# Side-chain changes in a minibinder against a Bacillales phospholipase

The target is a phospholipase from Bacillales.

Target sequence: MATSEERGLPSCIFPGYKYCGPNCSGPGAPTNSVDNCCRKHDHCLERGGSPCKCDTNFINCLRSKMDPHTLMGRQAALMYGFMKMRIMRTCGGSNSSQNEKRRFW

Starting minibinder sequence: PSPFEITVETYIFLFQRLGMSEEEVRSIIEEEREKAIADGGSEEEIEFRILERLFRLLFKKIAEALAQAAQQ

Modelled complex:
Amino acid sequence: MATSEERGLPSCIFPGYKYCGPNCSGPGAPTNSVDNCCRKHDHCLERGGSPCKCDTNFINCLRSKMDPHTLMGRQAALMYGFMKMRIMRTCGGSNSSQNEKRRFW
Amino acid sequence: PSPFEITVETYIFLFQRLGMSEEEVRSIIEEEREKAIADGGSEEEIEFRILERLFRLLFKKIAEALAQAAQQ
């Protein structure tokens, strides 16, 4: 298991994407504008940004790219919905117990 | 359309591929909306509850489909 992952098997959430998902960090140009939102999110966390701020920037990036009639637009919409629920817990919810691990997904 | 509406339409598209009609999904959405309104929820809280219900339903339908495929 660990050795096959050494060979660069990506954990990207969608086929063809390069930056969306855990252990999904390129290399190369993002596949499309939604993948670029993921790349910016990865960079935000890599620079030590707070998960709340990075997640907020990410869903704002997705808003203009959501479209129920295209594959890319539906992928953006699913990510938006999932991250919206996560942000509710990390930014606006109770804070006595917070998810301090960097979970992009 | 709002980001919420687009997300709902995306769920409906997926549920139709998993064997649910659009009417069936919209009935579930309205049921959850009415409950959230009765609880005094803000618009954001109402939308959150709807998305959470749809997310859980999607997982349920995917799990059922995977279990059915594993029996083949």

All structures and binding outcomes described here come from computational prediction, and none has been measured.

## Round 1: T7->H

The change T7->H, in the binder's first helix, is predicted to be strongly deleterious. The threonine lies close to target M66, A77, Y80 and G81, only grazing them. With histidine, the binder cannot be placed reliably, perhaps because the ring is too bulky for this space. The starting design is kept.

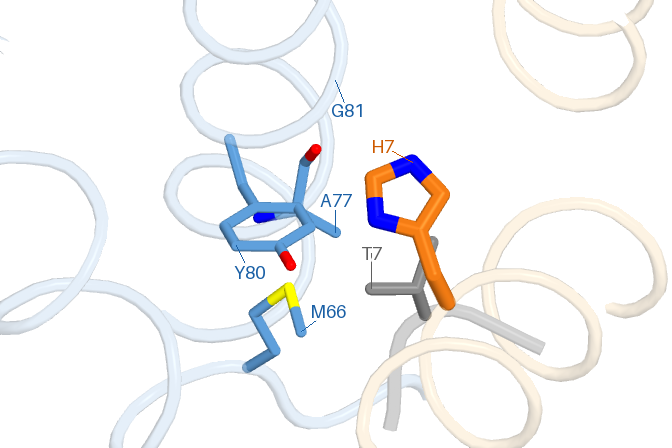
Binder T7->H beside target M66, A77, Y80 and G81, with the old side chain gray, the new one orange and target residues blue. Here and below, any dashes link polar atoms that lie close in one sampled model; the discussion ignores those that don't recur across predictions.

## Round 2: P3->Y, F48->V and E52->N

With P3->Y, F48->V and E52->N together, computed binding goes down sharply. Binder P3 originally rests against target M66 and Y80. In the binder's third helix, F48 meets target M85 and M88, and E52 also touches that M85. The variant has no dependable binding arrangement, and the loss cannot be assigned to any one change. All three are dropped.

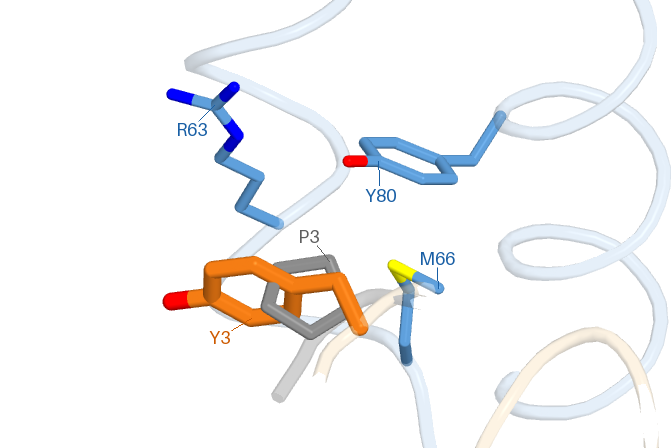
Binder P3->Y with target R63, M66 and Y80.

## Round 3: F13->Y

F13->Y, in the first helix, is predicted to be neutral. Either ring lies against target R74, and the added hydroxyl finds no new partner. The starting design remains the best design so far.

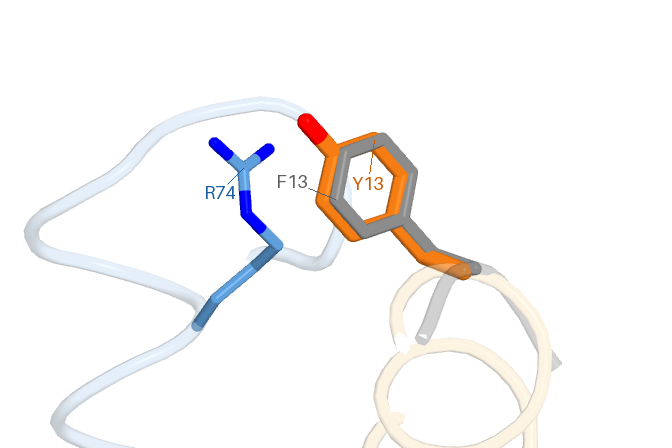
Binder F13->Y next to target R74.

## Round 4: L51->Y

Computed binding goes up with L51->Y, in the third helix. Leucine only brushes target M85, whereas tyrosine settles against target G81, K84 and M85. Glycine leaves an open patch on a helix, and the long side chains of lysine and methionine can flank a ring, so the gain plausibly comes from covering surface that leucine does not reach. The change is carried forward.

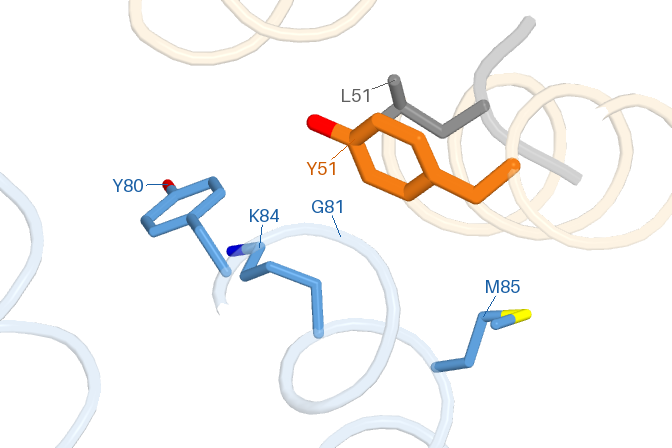
Binder L51->Y with target Y80, G81, K84 and M85.

## Round 5: F13->Y

Made in the binder that now carries Y51, F13->Y leaves computed binding essentially unchanged. Both side chains again contact target R74, which suggests that their shared ring is what lies along the arginine. The change is not retained.

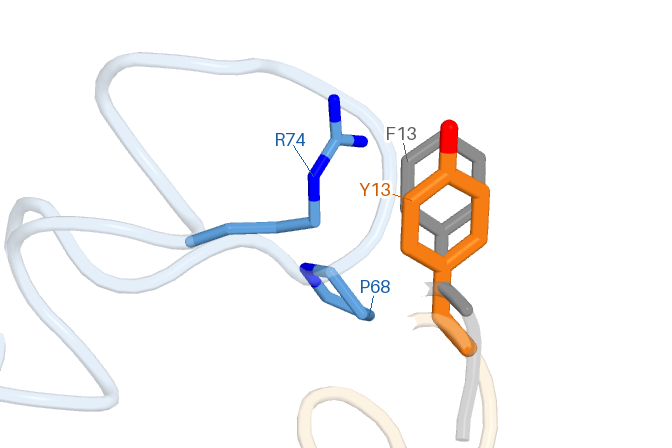
Binder F13->Y near target P68 and R74.

## Round 6: F13->Y, F48->Y and F59->L

The combination of F13->Y, F48->Y and F59->L is predicted to be beneficial. Binder Y48 keeps the contacts that phenylalanine makes with target M85 and M88, and replaces simple packing against target R89 with a hydrogen bond. Binder Y13 stays on target R74, while position 59 has no lasting contact with either side chain in place.

The hydrogen bond is an attractive explanation, since F13->Y alone is neutral. Yet F48->Y is not tested by itself, and an indirect effect of F59->L remains possible. All three changes enter the best design so far.

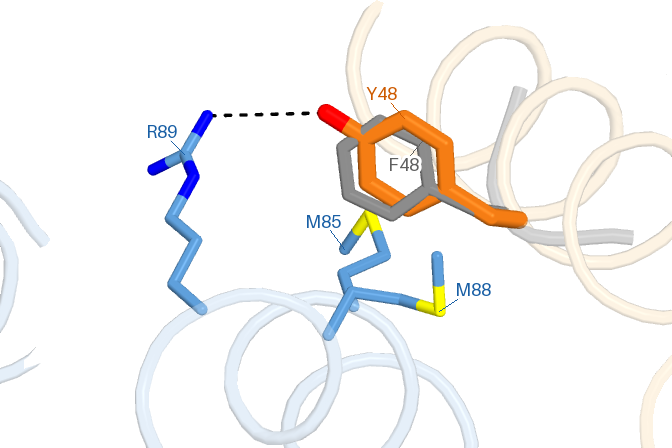
Binder F48->Y with target M85, M88 and R89.

## Round 7: Y13->P, L14->F and F55->Y

Together, Y13->P, L14->F and F55->Y are predicted to be strongly deleterious. Binder P13 loses the contact with target R74, F14 still meets target L78, and Y55 adds target R89 to its contacts with target F82 and M85. The binder also shifts: its Y11 gains hydrogen bonds to the backbone of target L78 and F82, and its E9 leaves target P68.

Proline lacks the backbone NH that a helix uses for hydrogen bonding and may distort the first helix, although its effect is not isolated. Despite the new contacts, the set is discarded.

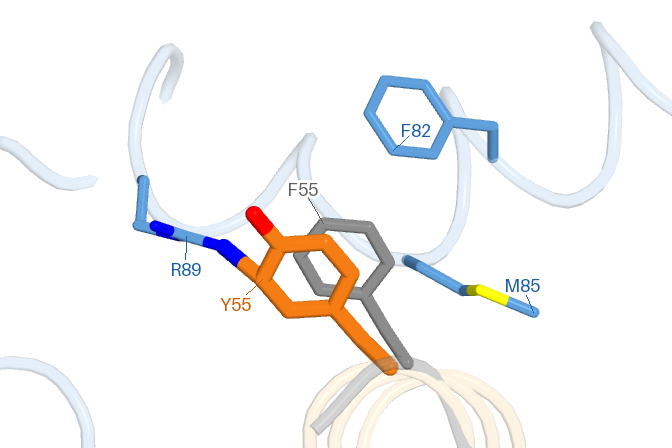
Binder F55->Y with target F82, M85 and R89, the old binder superimposed on the new pose.

## Round 8: T10->I

Computed binding goes down steeply with T10->I. This first-helix threonine fits against target R74, A77 and L78, but the isoleucine variant finds no well-defined position on the target. Both residues branch at the beta carbon, so the likely cause is the extra bulk, the missing hydroxyl or both. Threonine stays.

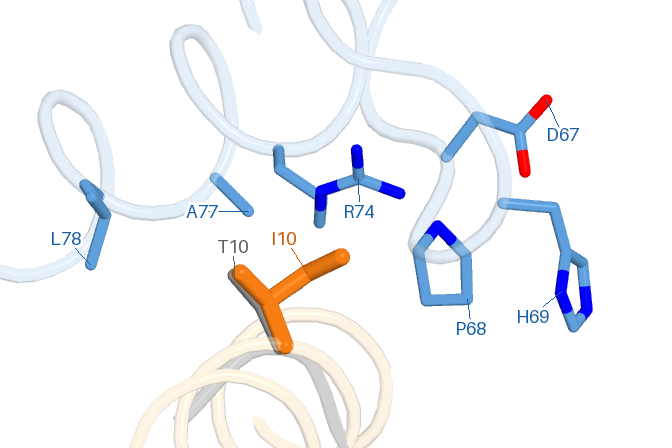
Binder T10->I, overlaid on the earlier design's pose, with nearby target residues including R74, A77 and L78.

## Round 9: F55->I

F55->I, in the third helix, is predicted to be highly deleterious. Isoleucine touches target F82 and M85 just as phenylalanine does, so the contact partners do not explain the loss. A broad, flat ring may suit these aromatic and sulfur-containing neighbors better than a short branched chain. The binder keeps F55.

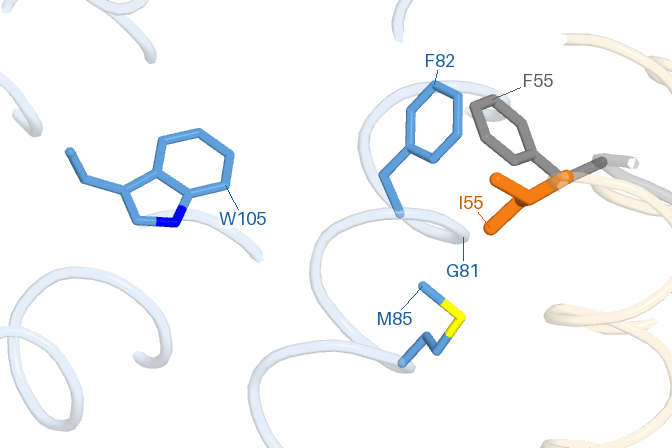
Binder F55->I with target G81, F82, M85 and W105.

## Round 10: T7->V

With T7->V, computed binding goes up. Threonine's glancing contacts give way to steady packing against target A77 and Y80, although binder P3 loses touch with target M66. Valine has nearly the shape of threonine, with a methyl in place of the hydroxyl. It probably matches this nonpolar patch without the crowding suspected for histidine. V7 joins the best design so far.

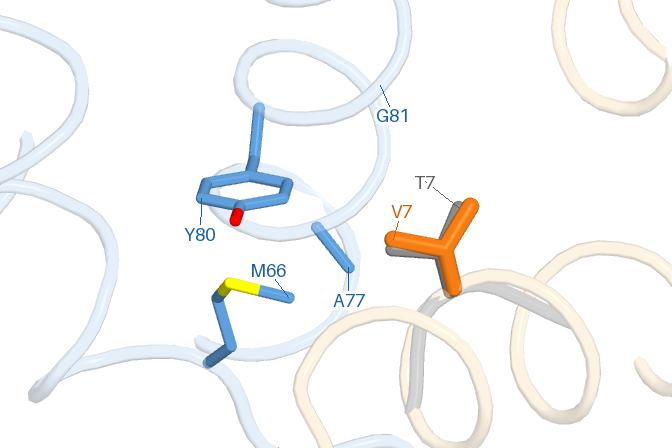
Binder T7->V among target M66, A77, Y80 and G81.

## Round 11: V7->M, T10->E and Y11->M

Combining V7->M, T10->E and Y11->M is predicted to be strongly deleterious. Beforehand, binder V7 sits on target A77 and Y80, binder T10 on target R74, A77 and L78, and binder Y11 on target L78. Afterward, no reliable complex emerges. Longer side chains at positions 7 and 10 could hold the helix away from the target, but the three effects cannot be separated. None is kept.

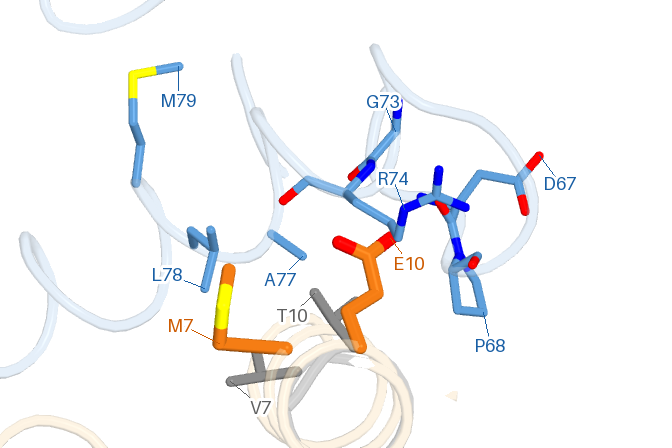
Binder T10->E and V7->M, overlaid on the earlier design's pose, with target residues including P68, R74, A77 and L78.

## Round 12: E52->W

E52->W, in the third helix, is predicted to be neutral. Tryptophan preserves the contact with target M85 and reaches target W105, while binder V7 gains a contact with target G81. Why the extra packing brings no benefit is unclear. The binder retains E52.

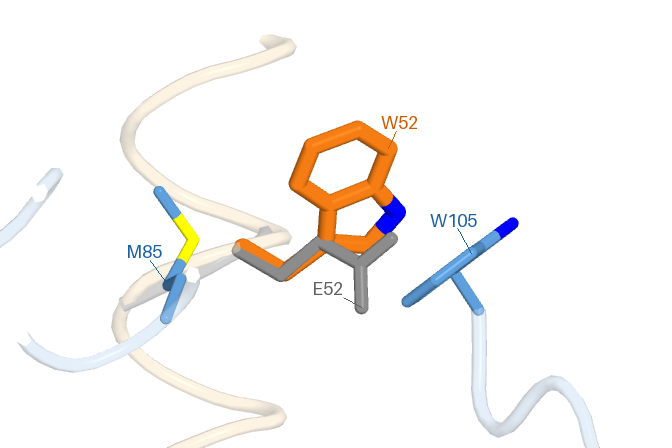
Binder E52->W with target M85 and W105, the old binder superimposed on the new pose.

## Round 13: T10->D

T10->D sends computed binding far down. Aspartate leaves threonine's partners, target R74, A77 and L78, to form a salt bridge with target R63 and to hydrogen-bond and pack with target Y80. In this shifted arrangement, binder P3 loses target R63 and Y80, and binder I6 loses target M66.

A carboxylate is costly to bury and may be poorly tolerated in the original site. The new polar contacts apparently do not repay the lost packing, and the change is dropped.

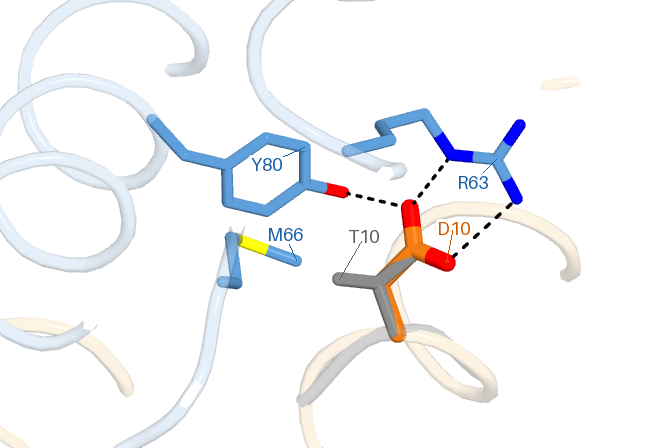
Binder T10->D with target R63, M66 and Y80, the old binder superimposed on the new pose.

## Round 14: P3->F, V7->F and E9->V

The set P3->F, V7->F and E9->V is predicted to be highly deleterious. In the best design so far, P3 contacts target R63 and Y80, V7 contacts target A77 and Y80, and E9 contacts target P68. The variant's placement is too uncertain to assign contacts. Crowding at position 7 would agree with the histidine result, though either other change could contribute. All are set aside.

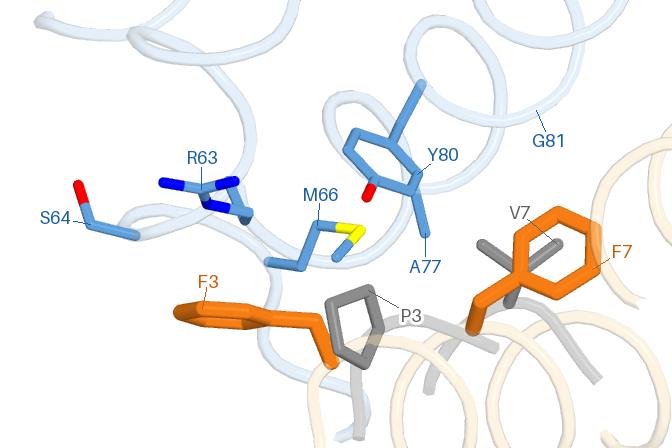
Binder V7->F and P3->F with target residues including R63, M66, A77 and Y80.

## Round 15: V7->S

Computed binding goes down greatly with V7->S. Where valine sits firmly against target A77 and Y80, serine merely skims them and target M66. Being small is evidently not enough: the site seems to favor nonpolar bulk of about valine's size. Valine is kept.

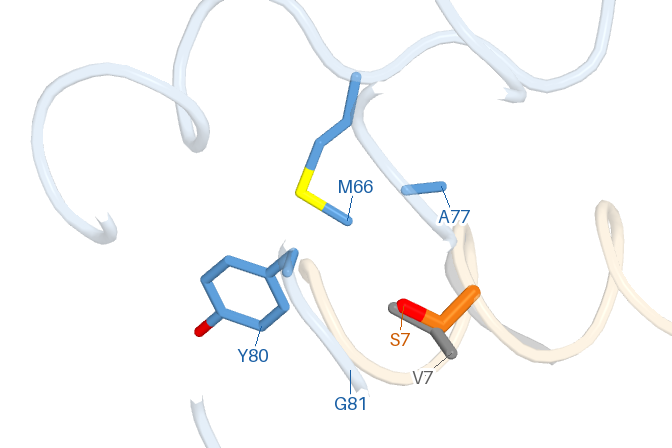
Binder V7->S beside target M66, A77, Y80 and G81.

## Round 16: L14->V

L14->V, in the first helix, is predicted to be neutral. The shorter valine no longer holds leucine's contact with target L78, suggesting that this contact contributes little, perhaps because binder T10 and Y11 also cover that residue. The change is not carried forward.

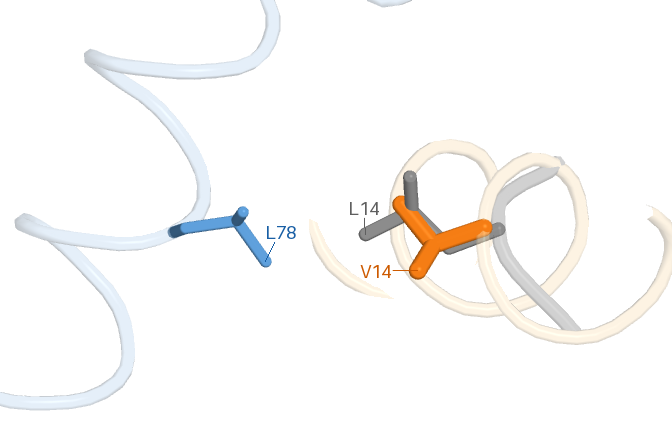
Binder L14->V near target L78.

## What the predictions favor

The best design overall comes from round 10 and carries T7->V, F13->Y, F48->Y, L51->Y and F59->L. Its computed binding is far better than that of the starting design, and its interface is predicted with confidence.

Final sequence: PSPFEIVVETYIYLFQRLGMSEEEVRSIIEEEREKAIADGGSEEEIEYRIYERLFRLLLKKIAEALAQAAQQ

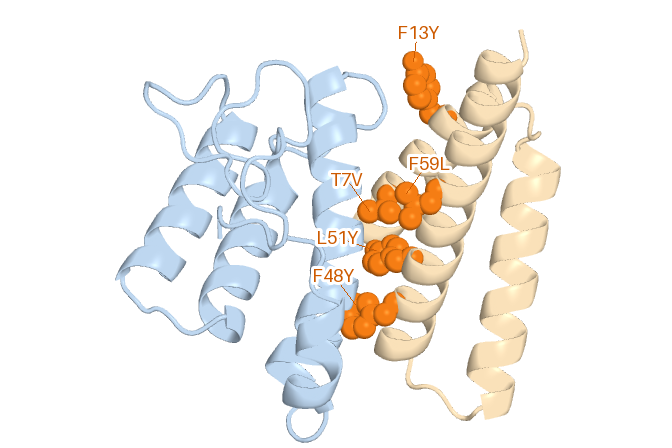
The whole final complex, with the target pale blue, the binder pale orange and side chains that differ from the start as orange spheres.

The predictions favor compact side chains where the binder's first helix faces target A77. Valine does best at position 7, ahead of threonine and far ahead of serine or histidine. At position 10, threonine is strongly preferred to isoleucine or aspartate. Binder P3, I6, E9 and Y11 extend this surface over target R63, M66, P68, L78 and Y80, though none is tested alone.

On the third helix, the predictions favor aromatic rings around target M85: tyrosine at position 51, over target G81 and K84, and phenylalanine at position 55, against target F82. Binder Y48 contacts target M88 in the final design, but its support comes only from a combined change, and its hydrogen bond to target R89 is not among the final contacts. Positions 13, 14 and 52 appear more tolerant, accepting tyrosine, valine and tryptophan respectively.

The predictions argue against added bulk at positions 7 and 10, a small polar residue at 7, negative charge at 10 and loss of the ring at 55. On less direct evidence, they also disfavor proline in the middle of the first helix.